Fitting a nanobody to a viral sulfhydryl oxidase

The target is a sulfhydryl oxidase from the Iridoviridae, a type of enzyme that forms disulfide bonds. The site of interest spans several helices and their neighboring loops, with a mix of charged and hydrophobic side chains.

The target sequence, which may be a single domain: MYARANELYQQPIEVKVTTTTQGSSYDPDAFGPAFWFTFHNATTTYPNRPTIFVQDGMKKIIGNMPLLIPCLACKEHFFAFLKTVDLDQATSSRENLFKFFVDAHNYVNRRFMKPEMSLSDAKKMYGFDKPGVGSMVRITYS

The starting binder, a 114-residue nanobody: QVQLVESGGGLVQAGGSLRLSCAASGSNFSEMSIGWYRQAPGKQRELVAAITFLDKLRYADSVKGRFTLSRDNAKNTVYLQMNSLKPEDTAVYYCNVYYGRTYWGQGTQVTVSS

Computed backbone of the complex, before any changes:
Amino acid sequence: MYARANELYQQPIEVKVTTTTQGSSYDPDAFGPAFWFTFHNATTTYPNRPTIFVQDGMKKIIGNMPLLIPCLACKEHFFAFLKTVDLDQATSSRENLFKFFVDAHNYVNRRFMKPEMSLSDAKKMYGFDKPGVGSMVRITYS
Amino acid sequence: QVQLVESGGGLVQAGGSLRLSCAASGSNFSEMSIGWYRQAPGKQRELVAAITFLDKLRYADSVKGRFTLSRDNAKNTVYLQMNSLKPEDTAVYYCNVYYGRTYWGQGTQVTVSS
């Protein structure tokens, strides 16, 4: 079994926290990297075939996620985005949930004039296709 | 439906200045994120400067200190002031807007001669 073979060729998940001279913890560049890392990483452990109980719980989490965003305009935009989403489909499997968070992240990046990431690049970055030991993480303050 | 009109490109000597304008119509301008991208022949399009709907400015490292982006909400216009121009700034400059979807201008040529 090659349990650690991929570590020789795999880069850590990068969490880059941007600071400015007038930086605020409410700045999306400040909270965003940690916010997205938490959710992208967490969804790799979601069941491939969730029970109804697990799926209902995740729908409640996603439906209320904007309450955790410390930026009023960002919160409003994310609530508006969620109205366009079929949450039953998004929470129906591990792959669908991972895709949902990639799509949500790309929606936000488009609004901020930031690069989007393809589903396949995101899967590589977060080790989506690897059996469940997690990825190494590097946190950089700049 | 957002329509973009770019202007201000042209030919200028190295060390000179140009001001690009992008006027947007048909929507709430203050809710847009607006940027300038550029593309030299044979190269990939790259972000030059952007101002987000939260009025946060972003600049490419290659233009920091030389280029200034500003927004005039009353005129629905974004300006890119380009100072200390270098031959490597030669490119087609494109206005880019995100508002529900992405919109591109037709581009304006900037040529900096040595």

Residues are numbered sequentially along each chain, not by an antibody scheme. Every structure and every change in binding here comes from computation, not measurement. Each mutant is compared with the reference, the best design so far, which at first is the starting nanobody.

Where serine 33 in CDR1 is swapped to aspartate, predicted affinity falls steeply. Ser33 hydrogen bonds to the backbone of target Arg111 and rests against Met113, whereas the mutant has no reliable modelled position on the target. A charge may be hard to accommodate so close to that backbone.

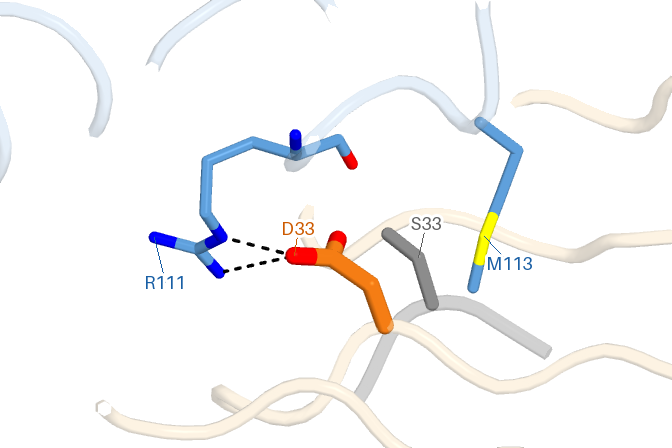
Serine 33 to aspartate, with the old side chain gray, the new one orange, and target Arg111 and Met113 blue. Each close-up shows one of several predicted models, with close polar atoms joined by dashes; the discussion ignores those that don't recur across predictions.

With serine 33 to isoleucine, the binder is expected to hold the target far less avidly, and again no convincing complex emerges. Isoleucine is bulkier and has no hydroxyl. Since charged and greasy replacements both fare badly, this spot probably needs something small and neutral.

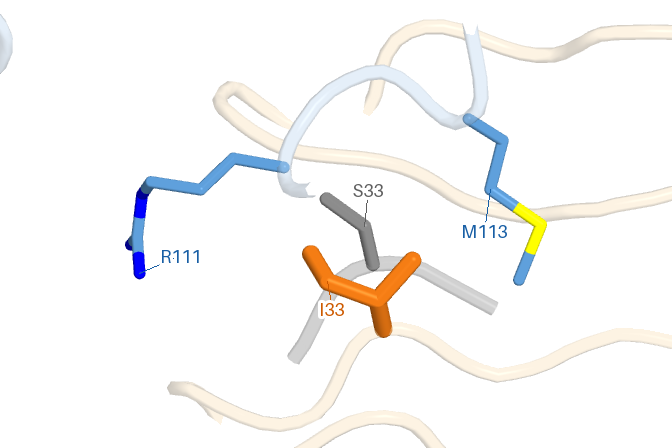
Serine 33 to isoleucine, beside target Arg111 and Met113.

Taken on its own, tyrosine 98 to leucine in CDR3 appears to strongly disfavor predicted binding. The tyrosine lies against target Arg110 and Arg111, while the leucine mutant cannot be placed with confidence. A purely hydrocarbon side chain may suit these arginines poorly.

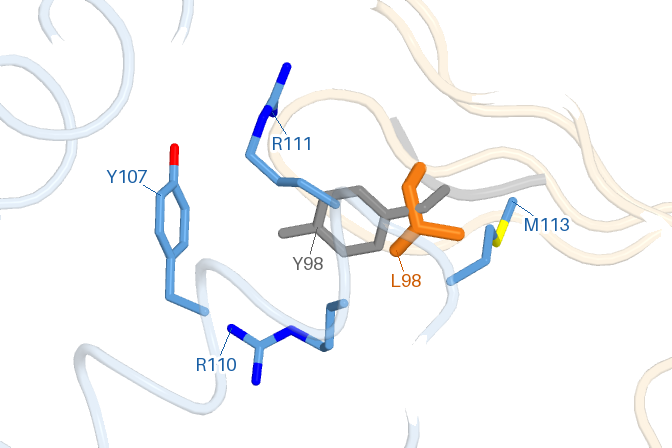
Tyrosine 98 to leucine, near target Tyr107, Arg110, Arg111 and Met113.

If the binder takes on threonine 52 to phenylalanine in CDR2, its modelled engagement is severely impaired. Thr52 sits against target Phe112. Another ring might seem a natural partner, but no dependable pose results, perhaps for lack of room.

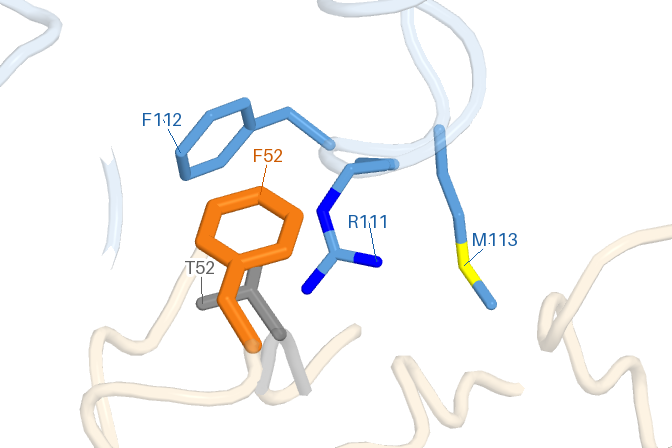
Threonine 52 to phenylalanine, with target Arg111, Phe112 and Met113.

The predicted interaction with a mutant combining phenylalanine 53 to aspartate, tyrosine 98 to asparagine and glycine 100 to tyrosine benefits. In CDR2, Phe53 lay against target Ala73, His77, Arg111 and Phe112; Asp53 instead forms a salt bridge with Arg111. Asn98 stays against target Arg110 and Arg111 and adds a hydrogen bond to the Arg110 backbone. In CDR3, Tyr100 reaches target His77 and Ala80, where glycine made no lasting contact.

The binder's Ser33 loses touch with target Met113, but the new charge pairing and packing seem to outweigh that. No single swap can take the credit, and all three enter the reference.

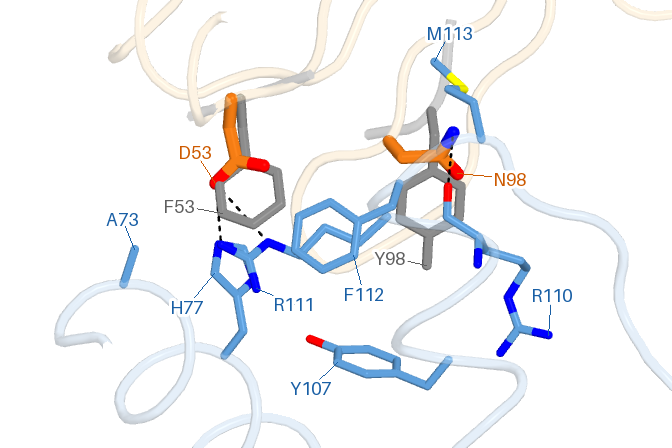
Phenylalanine 53 to aspartate and tyrosine 98 to asparagine, around target His77, Arg110, Arg111 and Phe112.

Where aspartate 53 becomes leucine, computed affinity drops sharply. Leucine nestles against target His77, Arg111 and Phe112, and its backbone hydrogen bonds to that of Arg111. The binder's Glu31, Ser33 and Thr52 gain contacts too. But the salt bridge is gone, which suggests that pairing with Arg111's charge is worth more here than extra packing.

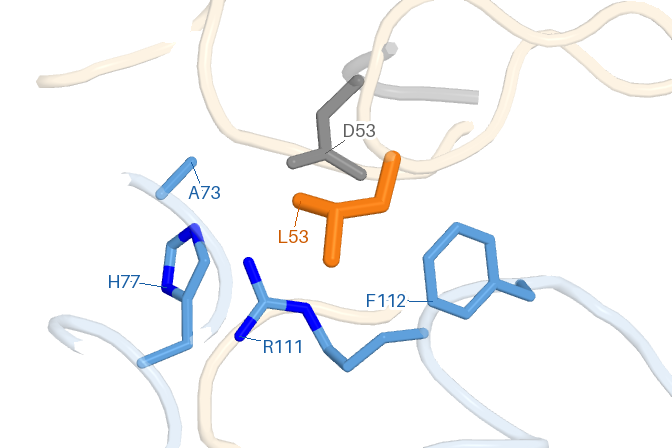
Aspartate 53 to leucine, with target Ala73, His77, Arg111 and Phe112.

With leucine 54 to tyrosine in CDR2 and asparagine 98 to isoleucine, the nanobody is predicted to bind much less avidly. Tyr54 meets target Pro28 and Phe112 just as leucine did. Ile98 keeps contact with target Arg110 and Arg111 and reaches Met113, but gives up the backbone hydrogen bond. A new bond from binder Asp53 to target His77 does not compensate, and either swap could be responsible.

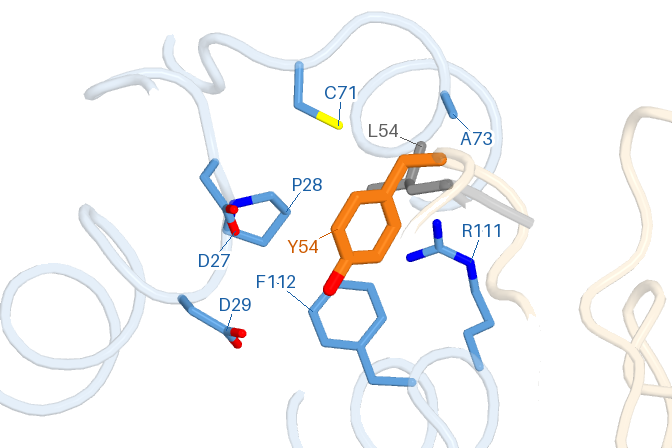
Leucine 54 to tyrosine, near target Pro28, Cys71 and Phe112.

On its own, tyrosine 100 to isoleucine weighs heavily against modelled binding. Isoleucine keeps target Ala80 but loses His77. The binder's Tyr99 and Asp53 pick up that histidine, and its Leu47 meets target Met113, yet these seem poor substitutes for a broad ring lying across the helix.

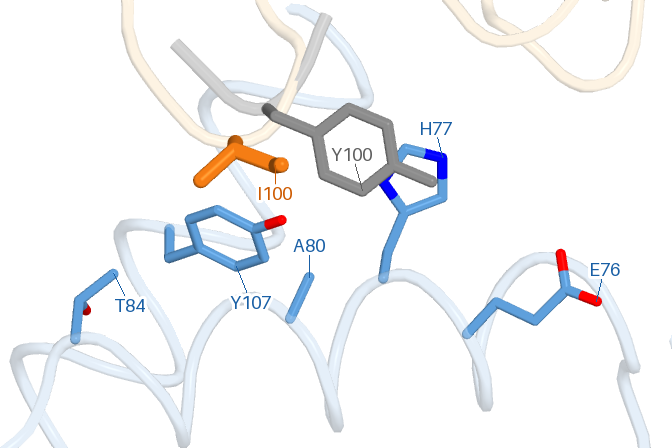
Tyrosine 100 to isoleucine, by target Glu76, His77 and Ala80.

If the binder takes on leucine 54 to tyrosine, arginine 58 to glutamine and tyrosine 100 to histidine, engagement is expected to be greatly impaired. In the reference, Leu54 touches target Pro28 and Phe112, Arg58 in CDR2 hydrogen bonds to the target's Met113 backbone, and Tyr100 covers target His77 and Ala80. The mutant has no trustworthy pose, so the cause stays open.

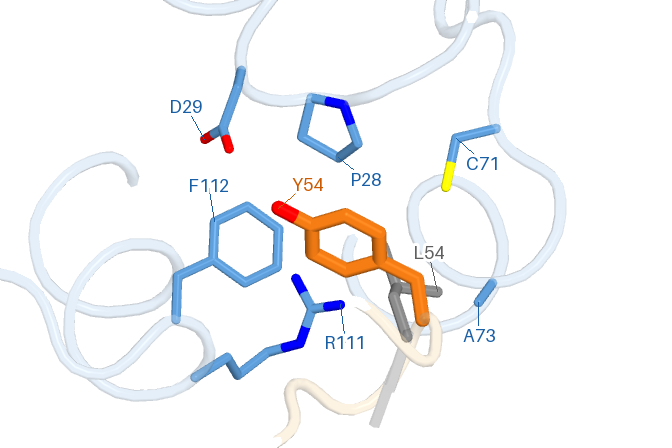
Leucine 54 to tyrosine, with target Pro28, Asp29 and Phe112.

For glycine 35 to methionine, leucine 54 to methionine and asparagine 98 to glutamate, the predicted interaction suffers badly, with no well-defined complex. Gly35 in CDR1 only grazes target Met113, so a long side chain might crowd it. The other swaps put the packing of Leu54 and the hydrogen bond of Asn98 at risk.

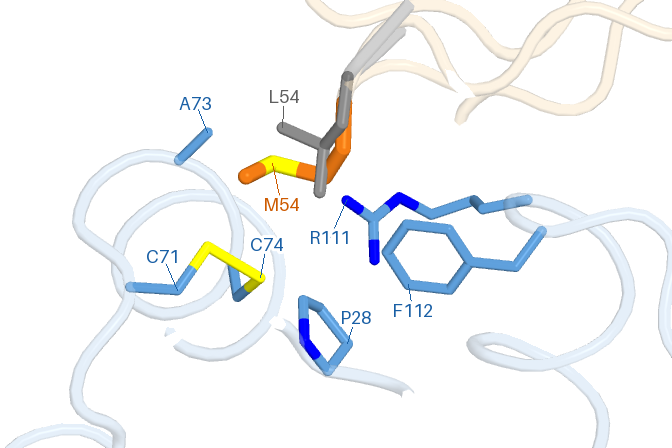
Leucine 54 to methionine, near target Pro28, Cys71, Cys74 and Phe112.

Where tyrosine 100 is swapped to serine, expected affinity plunges and the binder's placement becomes uncertain. Serine keeps a hydroxyl but is probably too short to span target His77 and Ala80. Together with the isoleucine result, this points to the ring as the useful part.

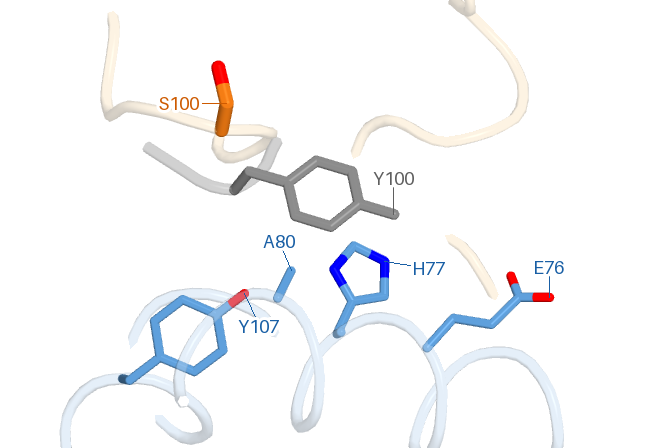
Tyrosine 100 to serine, with target Glu76, His77, Ala80 and Tyr107.

With tyrosine 100 to valine and threonine 102 to glutamine in CDR3, the modelled binder grips far less avidly. Valine leaves target His77 and Ala80 and merely brushes Tyr107, while position 102 skims target Arg110 before and after. The binder's Leu47, Asp53 and Leu54 gain contacts without rescuing it. The missing ring is the likelier cause, though the glutamine is not tested alone.

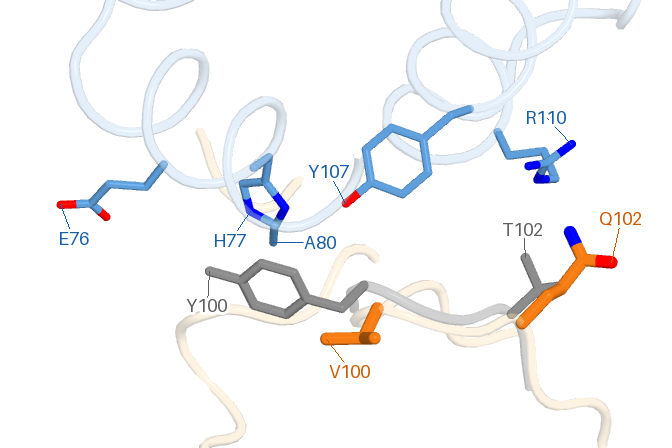
Tyrosine 100 to valine and threonine 102 to glutamine, near target His77, Ala80, Tyr107 and Arg110.

Taken together, glycine 35 to arginine, threonine 52 to valine and asparagine 98 to arginine strongly disfavor computed binding. The original residues lie by target Met113, Phe112 and the Arg110 and Arg111 pair, respectively. Added positive charge may be repelled by this basic stretch, but without a credible pose that remains a guess.

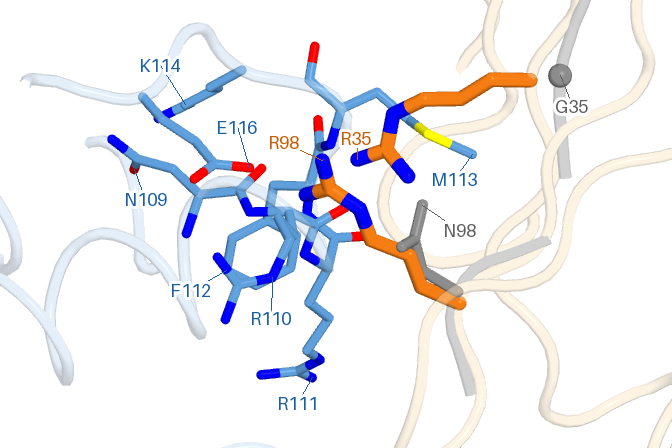
Asparagine 98 to arginine and glycine 35 to arginine, laid onto the reference pose near target Arg110, Arg111 and Met113.

If the binder takes on asparagine 96 to tyrosine in CDR3, its predicted engagement is enhanced. Like the asparagine, Tyr96 touches target Met113, but it also hydrogen bonds to the Arg110 backbone, a role that binder Asn98 gives up. The binder's Ser33 and framework residues Tyr37 and Leu47 now close around Met113 as well. A snugger pocket for that hydrophobic side chain plausibly explains the gain, and Tyr96 joins the reference.

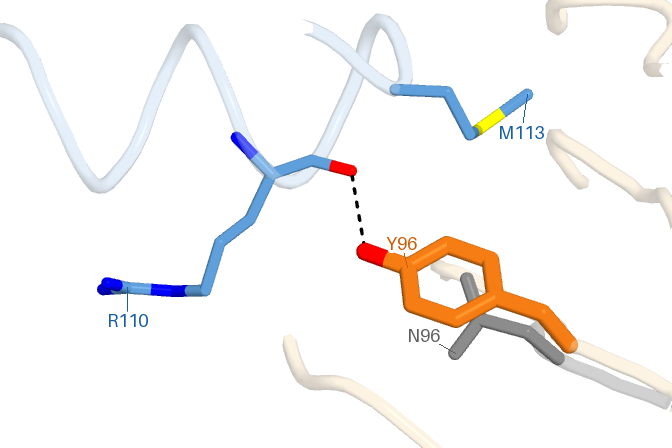
Asparagine 96 to tyrosine, with target Arg110 and Met113.

With isoleucine 34 to valine in CDR1 and threonine 102 to serine, the computed interaction benefits. Both swaps trim a methyl group. Position 34 remains in only faint contact with target Met113, as does 102 with Arg110, and binder Ser33 slips off Met113. The contacts do not explain the improvement, but both swaps pass into the reference.

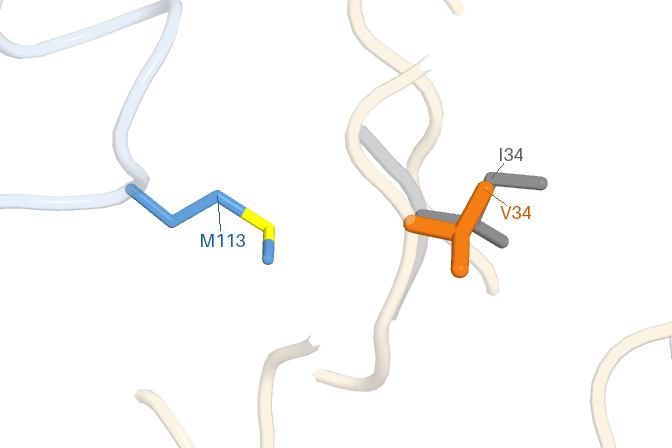
Isoleucine 34 to valine, beside target Met113.

Where alanine 50 goes to methionine, arginine 58 to valine and serine 102 to aspartate, predicted affinity tumbles and no reliable complex forms. Ala50 in CDR2 lines the pocket for target Met113, which a larger residue might block. Valine's side chain cannot replace Arg58's hydrogen bonds, now to the target backbone at Phe112 and Met113. Ser102 lies at the fringe, by target Arg110. The three effects cannot be separated.

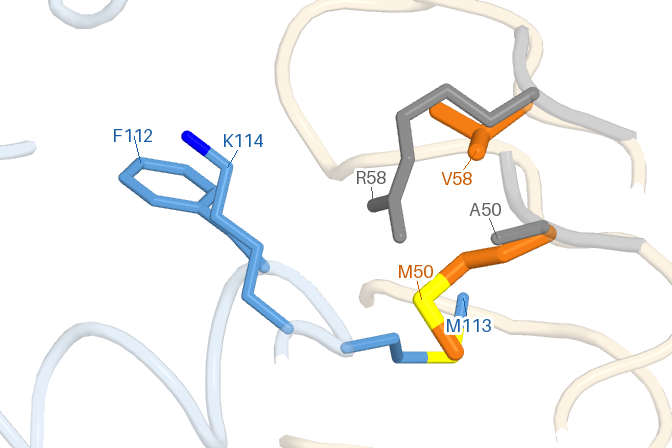
Arginine 58 to valine and alanine 50 to methionine, laid onto the reference pose by target Phe112, Met113 and Lys114.

Taken alone, arginine 58 to tryptophan greatly disfavors modelled binding and leaves the pose in doubt. A rigid ring probably cannot reach the target backbone at Phe112 and Met113 as arginine's long, flexible hydrogen bond donor does.

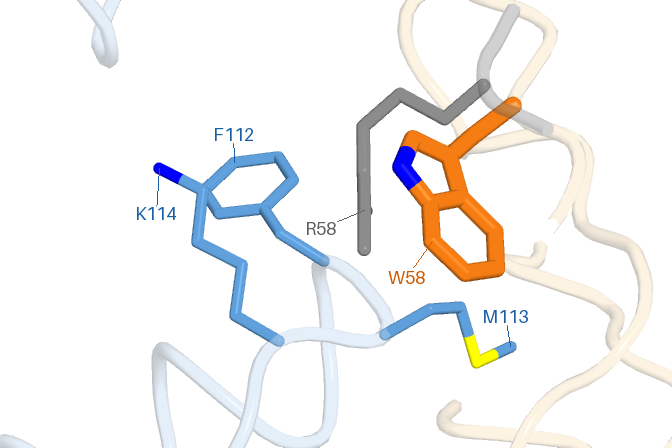
Arginine 58 to tryptophan, with target Phe112, Met113 and Lys114.

The best design overall carries Val34, Asp53, Tyr96, Asn98, Tyr100 and Ser102. It is predicted to bind far better than the starting nanobody, and its interface is modelled with confidence.

Its sequence: QVQLVESGGGLVQAGGSLRLSCAASGSNFSEMSVGWYRQAPGKQRELVAAITDLDKLRYADSVKGRFTLSRDNAKNTVYLQMNSLKPEDTAVYYCYVNYYRSYWGQGTQVTVSS

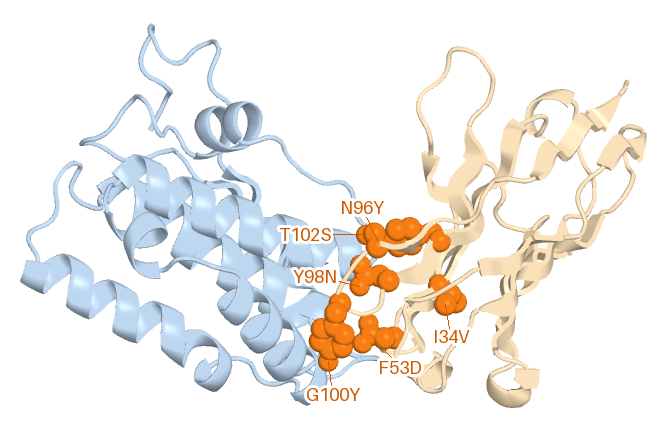
The final complex, with the target pale blue, the binder pale orange, and side chains that differ from the start as orange spheres.

The predictions favor a binder that grips the target from Arg110 to Met113. That backbone takes hydrogen bonds from the binder's small Ser33, long Arg58 and aromatic Tyr96. The side chain of target Met113 sits among binder Tyr37, Leu47, Ala50 and Tyr96, while target Phe112 meets a compact Thr52 and a hydrophobic Leu54. Target Arg111 is best served by an acid at binder position 53, with a neutral polar residue alongside at 98. Around this core, the binder's Tyr100 lays a ring across target His77 and Ala80, and its Lys56, never varied, pairs with target Asp27 and Asp29.

The predictions argue against bulk or negative charge at binder position 33, a large ring at 52 or 58, trading the salt bridge at 53 for packing, an aliphatic side chain at 98, and losing the ring at 100.